Client: The target is a glutaredoxin domain-containing protein from Bacillaceae, with this sequence: MEQLTLYTITSCIECGKIKSYLNKKEIPFEEINLFEQPNKQQELLNYTGDSIVPTIIHMGKVLEIGDL

The starting nanobody is: EVQLVESGGGLVQPGGSLRLSCAASGVISPVVGVGWFRQAPGKGREFVATHLRSYDIDRTNYADSVKGRFTISRDNAGNSVYLQMNSLRAEDTAVYYCLFWAGDADNPGRIRAYWGQGTQVTVSS

Structure prediction before any mutation:
Amino acid sequence: MEQLTLYTITSCIECGKIKSYLNKKEIPFEEINLFEQPNKQQELLNYTGDSIVPTIIHMGKVLEIGDL
Amino acid sequence: EVQLVESGGGLVQPGGSLRLSCAASGVISPVVGVGWFRQAPGKGREFVATHLRSYDIDRTNYADSVKGRFTISRDNAGNSVYLQMNSLRAEDTAVYYCLFWAGDADNPGRIRAYWGQGTQVTVSS
């Protein structure tokens, strides 16, 4: 089963809220911080056609928090 | 509407210097970071430099290929970013793009990456 991937950036309010939610629900995820891994910007653009964080990807698809 | 306009590109000989500028308008708070990427012909877009400055974080990163030669900076107002390029080499030839990570107008609290249209830098004898 593939783990959730959460794209974030430092000092992002909504990124912090989603991380807190996932941790409280004990849902495992991998975080990709775009300041730490700047070349990962292209992955986010490929999945969404945009460059907005936070974004959750699972099995190659964008998930909304309501799906969890 | 957010607009990023790069300037300062041009033709320069090896060993020369250029200073790139990027002016942002319509950017929505917060601006959490800025950066420069470049794309050589037939290549993918490559990270050059980033500057993260927010609440209690002030951090600058450079690609290994440009360390010691390139310097990123910002003006005090935070709506302009610069790239000083010294000791230029042929492999630095590329279109240079600036990037702002800033607030999204439609979804407050989310951050969007805004890209410029690019400025050409050519290093050739």

Consultant: All structures and binding effects discussed here are computed predictions, not measurements.

Client: Numbering sequentially along each chain, what happens with G33N in CDR1 and G109F in CDR3?

Consultant: A large predicted loss. In the starting design, our reference, Gly33 grazes the target's Phe35, and Gly109 forms a backbone hydrogen bond with the target's Glu14. The new design has no reliably modelled complex. Glycine allows backbone shapes that other residues resist, which might matter here, but neither substitution can be blamed separately.

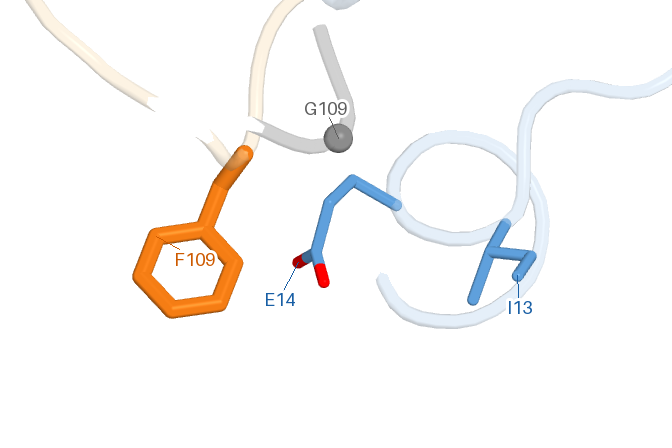
G109F is shown near Ile13 and Glu14, with the old residue in gray, the new in orange and the target's residues in blue. Each close-up shows one of several predicted models, with close polar atoms joined by dashes; the description keeps to bonds found in a majority of the models.

Client: What about I57Y in CDR2 with R112T in CDR3?

Consultant: The pair is predicted to weaken binding greatly, and the nanobody's position becomes uncertain. In the reference, Ile57 rests against the target's Thr10, while Arg112 forms a salt bridge with the target's Asp50 and lies along its Ile52. Threonine has neither arginine's charge nor its reach, though the bulkier tyrosine could also contribute.

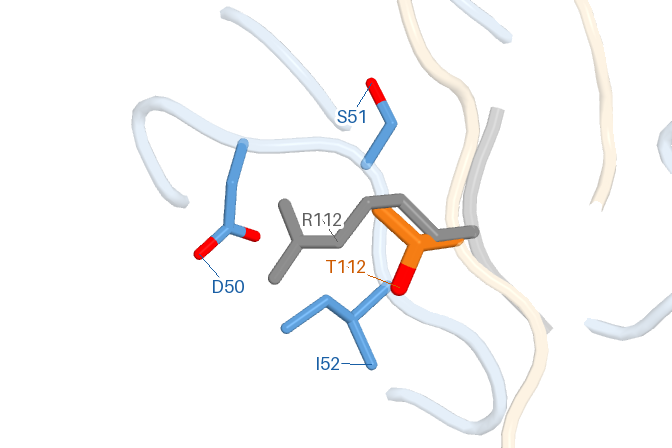
R112T is shown with the target's Asp50, Ser51 and Ile52.

Client: And R59H, in CDR2?

Consultant: Predicted binding is essentially unchanged, so the reference stays. Arg59 forms a salt bridge with the target's Glu36, whereas the shorter, mostly neutral histidine makes no lasting contact. That salt bridge appears dispensable in this setting.

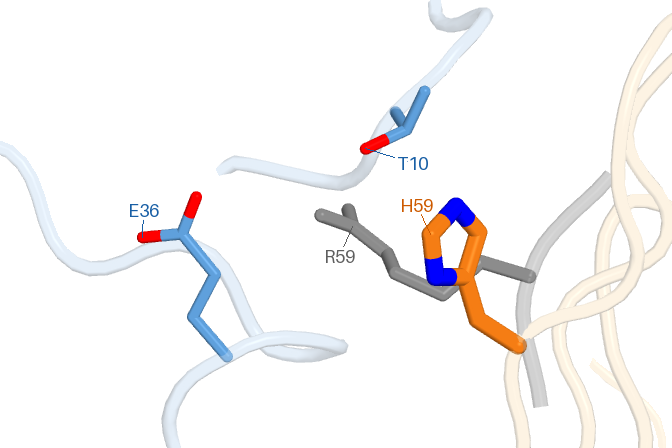
R59H is shown with the target's Thr10 and Glu36.

Client: How does W101L in CDR3 fare?

Consultant: It is far less likely to bind, by the model. Trp101 lays its broad ring against the target's Ile9, Phe35 and Gln41, and with leucine no dependable arrangement emerges. Leucine is also hydrophobic, but may cover too little of that surface in this design.

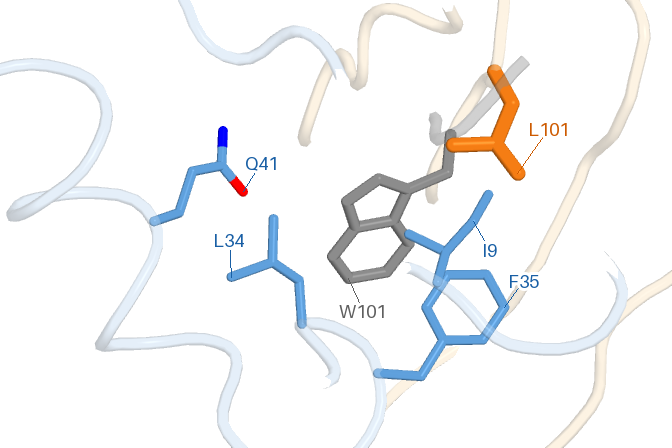
W101L is shown with the target's Ile9, Leu34, Phe35 and Gln41.

Client: What do R59L in CDR2 and R112G in CDR3 do together?

Consultant: They bring a large predicted loss, with no trustworthy model of the complex. The salt bridges to the target's Glu36 and Asp50 both lose their arginine, and glycine has no side chain to cover the target's Ile52. Since histidine is tolerated at 59, position 112 is the likelier cause, though leucine at 59 is not examined alone.

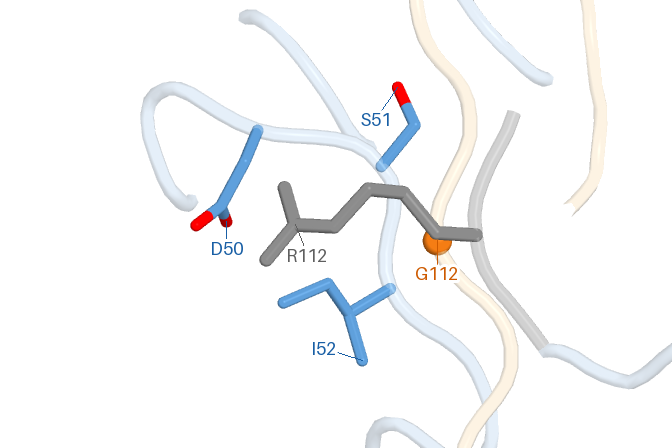
R112G is shown with the target's Asp50, Ser51 and Ile52.

Client: And G109P with R112D, both in CDR3?

Consultant: Binding is predicted to weaken sharply, and the model cannot place the nanobody with confidence. Proline restricts the backbone and lacks an amide hydrogen, which could disturb the bond Gly109 makes with the target's Glu14. Aspartate at 112 would put a negative charge near the target's Asp50. Either could be responsible.

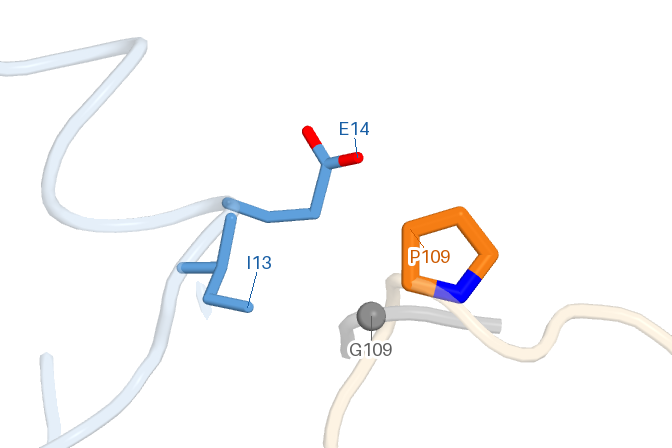
G109P is shown with the target's Ile13 and Glu14.

Client: What if W101L is combined with A113G, also in CDR3?

Consultant: There is no appreciable predicted change, and the reference is retained. Leu101 only skims the target's Phe35 and Gln41, while Gly113 keeps alanine's backbone hydrogen bond with the target's Ser51. Glycine thus seems to offset the cost of W101L, perhaps by letting the loop adjust, but the contacts do not explain how.

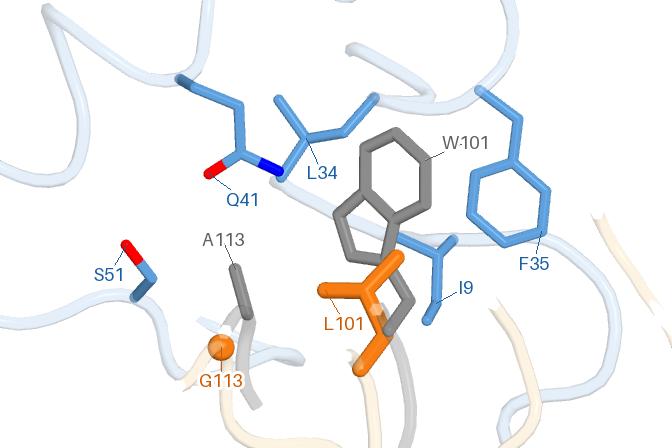
W101L and A113G are shown with the target's Ile9, Leu34, Phe35, Gln41 and Ser51.

Client: What does G33L in CDR1 do?

Consultant: It gives a predicted gain and becomes the reference. Where glycine hardly reaches the target's Phe35, leucine nestles against both Phe35 and Ile9, probably filling a hydrophobic gap. The binder's Arg59 and framework Asn61 also meet Phe35, with Asn61 hydrogen bonding to its backbone. The gain comes even though the binder's Trp101 leaves Phe35, and its Gly109 and Arg110 lose contact with the target's Glu14.

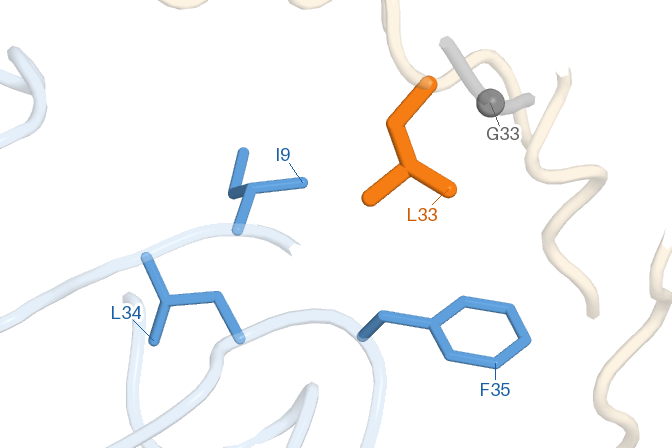
G33L is shown with the target's Ile9, Leu34 and Phe35.

Client: How about I57L in CDR2 with I111K in CDR3?

Consultant: This design is less likely to bind than the reference, by the model. Position 57 stays marginal, near the target's Thr10. Lys111 keeps isoleucine's side-chain contact and backbone hydrogen bond with the target's Val53, and also reaches its Ile9 and Cys12. Placing a charge among those nonpolar groups may cost more than the added contact returns, although I57L could play a part.

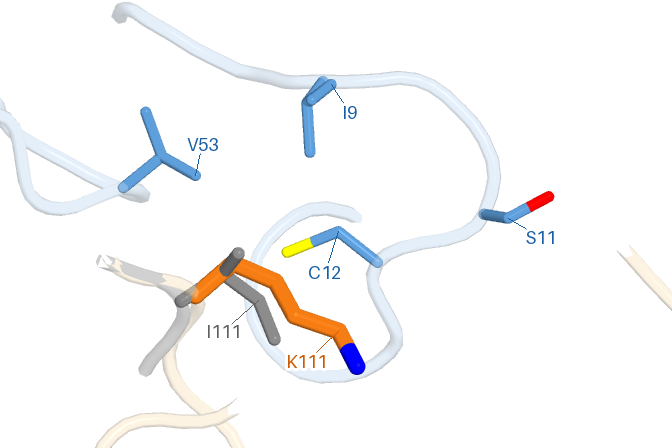
I111K is shown with the target's Ile9, Ser11, Cys12 and Val53.

Client: And V32F, in CDR1?

Consultant: The result is a predicted loss. Val32 lightly brushes the target's loop at Ile9, Thr10 and Ser11, while phenylalanine presses against Ile9 and Cys12. Closer contact alone does not account for the outcome; the rigid ring may fit this loop poorly.

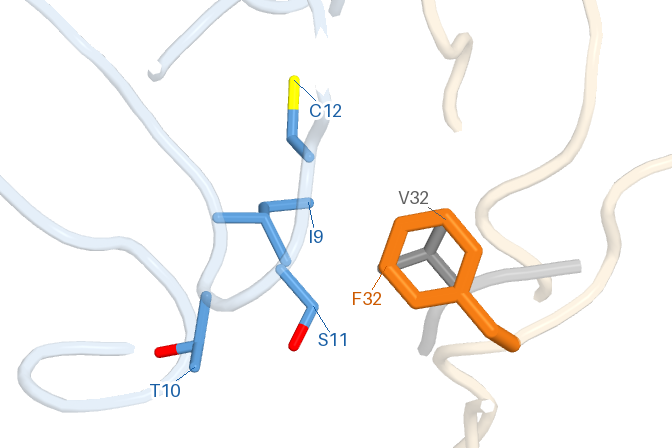
V32F is shown with the target's Ile9, Thr10, Ser11 and Cys12.

Client: What comes of I57V in CDR2 and I111D in CDR3?

Consultant: They are predicted to weaken binding. Val57 gives up isoleucine's faint touch on the target's Thr10 and Ser11. Asp111 holds the backbone bond to the target's Val53, but its side chain meets Ile9 instead, plausibly an unfavorable neighbor for a carboxylate. Other contacts rearrange too: the binder's Leu33 loses Ile9 and its Leu52 loses Thr10, while Trp101 regains Phe35.

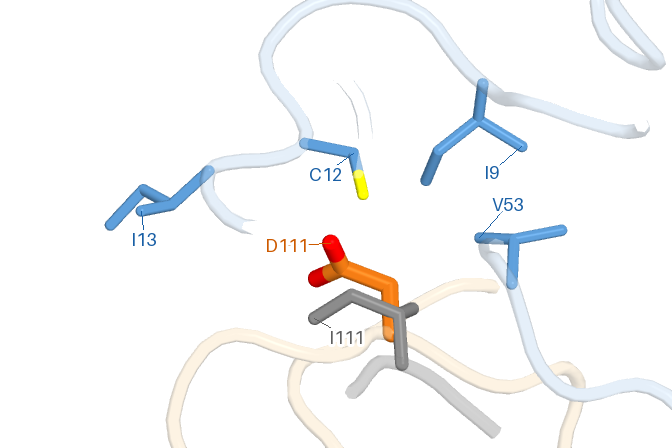
I111D is shown with the target's Ile9, Cys12, Ile13 and Val53.

Client: And W101S with I111R, both in CDR3?

Consultant: The predicted loss is large, and no convincing complex forms in the model. In the reference, Trp101 spans the target's Ile9, Leu34, Gln41, Ser51, Ile52 and Val53, and Ile111 also sits against Val53. Serine would leave much of that patch uncovered, and arginine would bring a charge beside it. Their separate effects are unknown.

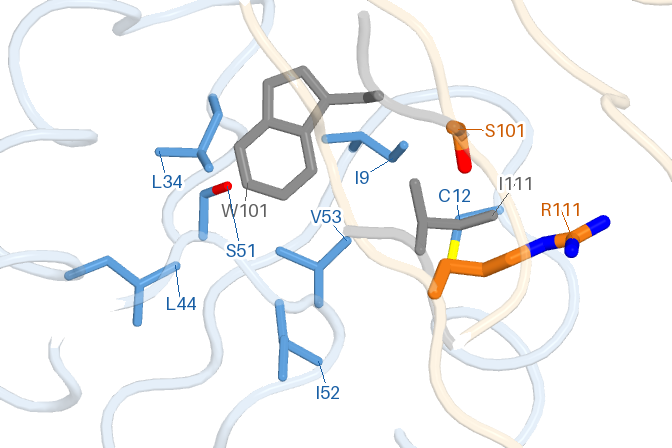
W101S and I111R are shown with the target's Ile9, Cys12, Leu34, Leu44, Ser51, Ile52 and Val53.

Client: What about V32L in CDR1 with D104L in CDR3?

Consultant: The model rates this design more likely to bind, and it becomes the reference. Leu32 turns valine's glancing approach into close contact with the target's Ile9, Ser11 and Cys12, perhaps because it is longer than valine yet more adaptable than phenylalanine. Leu104 settles against the target's Ile52, which aspartate scarcely reaches. The binder's Gly109 and Arg110 regain the target's Glu14, while Arg110 loses a salt bridge to its Glu64. The credit belongs to the pair.

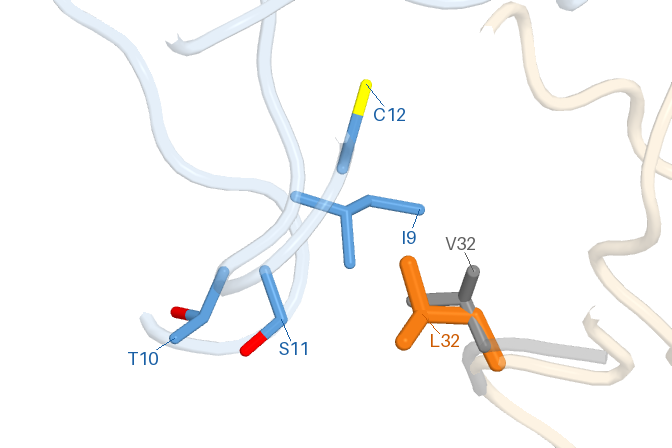
V32L is shown with the target's Ile9, Thr10, Ser11 and Cys12.

Client: How do T50N in CDR2 and I111L in CDR3 compare with that?

Consultant: They are predicted to strengthen binding, and both carry forward into the reference. Thr50 only just reaches the target's Phe35, whereas Asn50 lies against it and hydrogen bonds to its backbone. Leu111 preserves isoleucine's contacts with the target's Cys12 and Val53, including the backbone bond, and adds Ile9 without introducing charge. Either may help, and together they appear to outweigh a lost hydrogen bond between the binder's Ser54 and the target's Ser11.

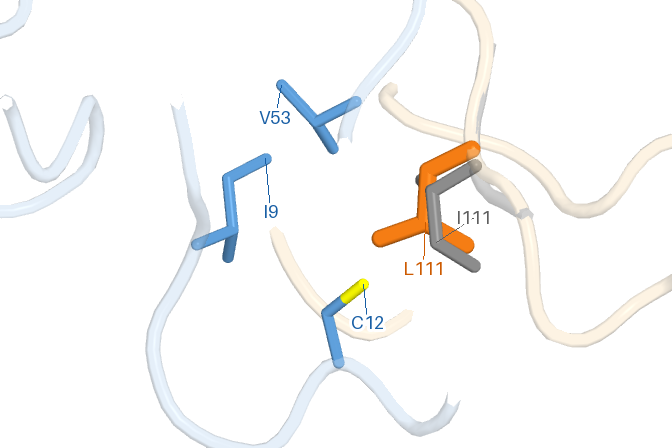
I111L is shown with the target's Ile9, Cys12 and Val53.

Client: What happens with R110L and R112S in CDR3?

Consultant: A large predicted loss follows. Leu110 keeps arginine's contact with the target's Ile52 and adds Pro54, but loses Glu14. Ser112 cannot form the salt bridge to the target's Asp50 and hardly reaches Ser51 and Ile52. The binder's Asn107 and Gly109 also release Glu14, and Leu111 leaves the target's Ile9. Removing both positive charges near acidic residues seems to loosen the loop's grip.

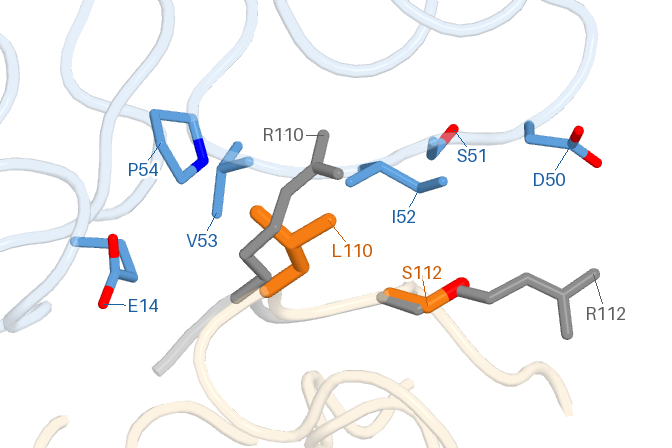
R110L and R112S are shown with the target's Glu14, Asp50, Ser51, Ile52, Val53 and Pro54.

Client: And L32F in CDR1 with L111E in CDR3?

Consultant: By the model, that makes binding less likely. Of leucine's partners on the target, Phe32 retains Ser11 but loses Ile9 and Cys12. Glu111 keeps Ile9 and the backbone bond to Val53, but its side chain leaves Cys12 and Val53. This fits the earlier results for a ring at 32 and a charge at 111, without separating them.

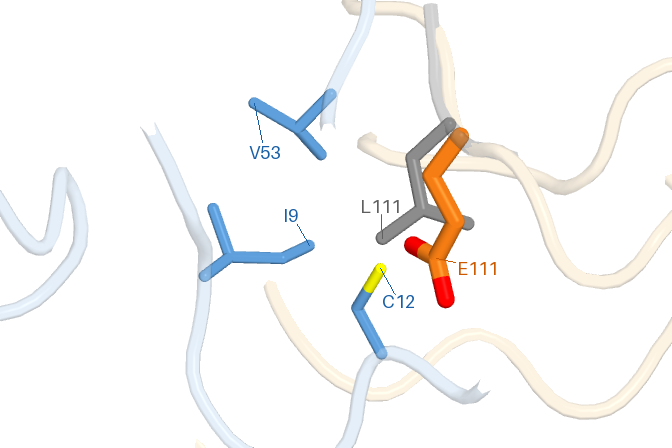
L111E is shown with the target's Ile9, Cys12 and Val53.

Client: Which design is best overall?

Consultant: The one carrying V32L, G33L, T50N, D104L and I111L. It has a confidently modelled interface and a large predicted gain over the start. Its sequence is: EVQLVESGGGLVQPGGSLRLSCAASGVISPVLLVGWFRQAPGKGREFVANHLRSYDIDRTNYADSVKGRFTISRDNAGNSVYLQMNSLRAEDTAVYYCLFWAGLADNPGRLRAYWGQGTQVTVSS

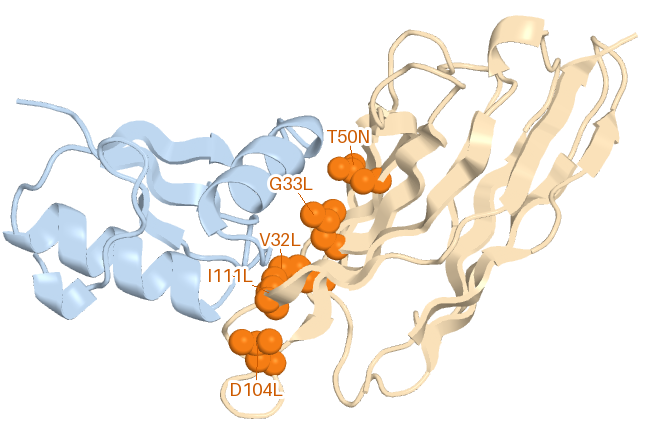
The whole final complex is shown with the target in pale blue, the binder in pale orange and the side chains that differ from the start as orange spheres.

Client: So what does this target want from a binder?

Consultant: The predictions favor hydrophobic coverage of the target's Ile9, Cys12, Phe35 and Val53, supplied by leucines at binder positions 32, 33 and 111 and tryptophan at 101. Leu33 has the clearest support, since its gain comes from a single substitution. Leu104 belongs to a favorable pair, but its contact does not persist in the final model.

Around that core, they favor hydrogen bonds to the target's backbone: from the binder's Asn50 and Asn61 to Phe35, and from the CDR3 main chain at 109, 111 and 113 to Glu14, Val53 and Ser51. They also favor keeping Gly109 and Arg110 near the target's Glu14, and Arg112 opposite its Asp50, although these are only ever replaced alongside another substitution. The binder's salt bridge from Arg59 looks less important.

The predictions argue against phenylalanine at 32, a charge of either sign at 111, and shrinking Trp101, which is tolerated only as leucine with Gly113. Extra contact seems to help only when the side chain's shape and polarity suit the surface it meets.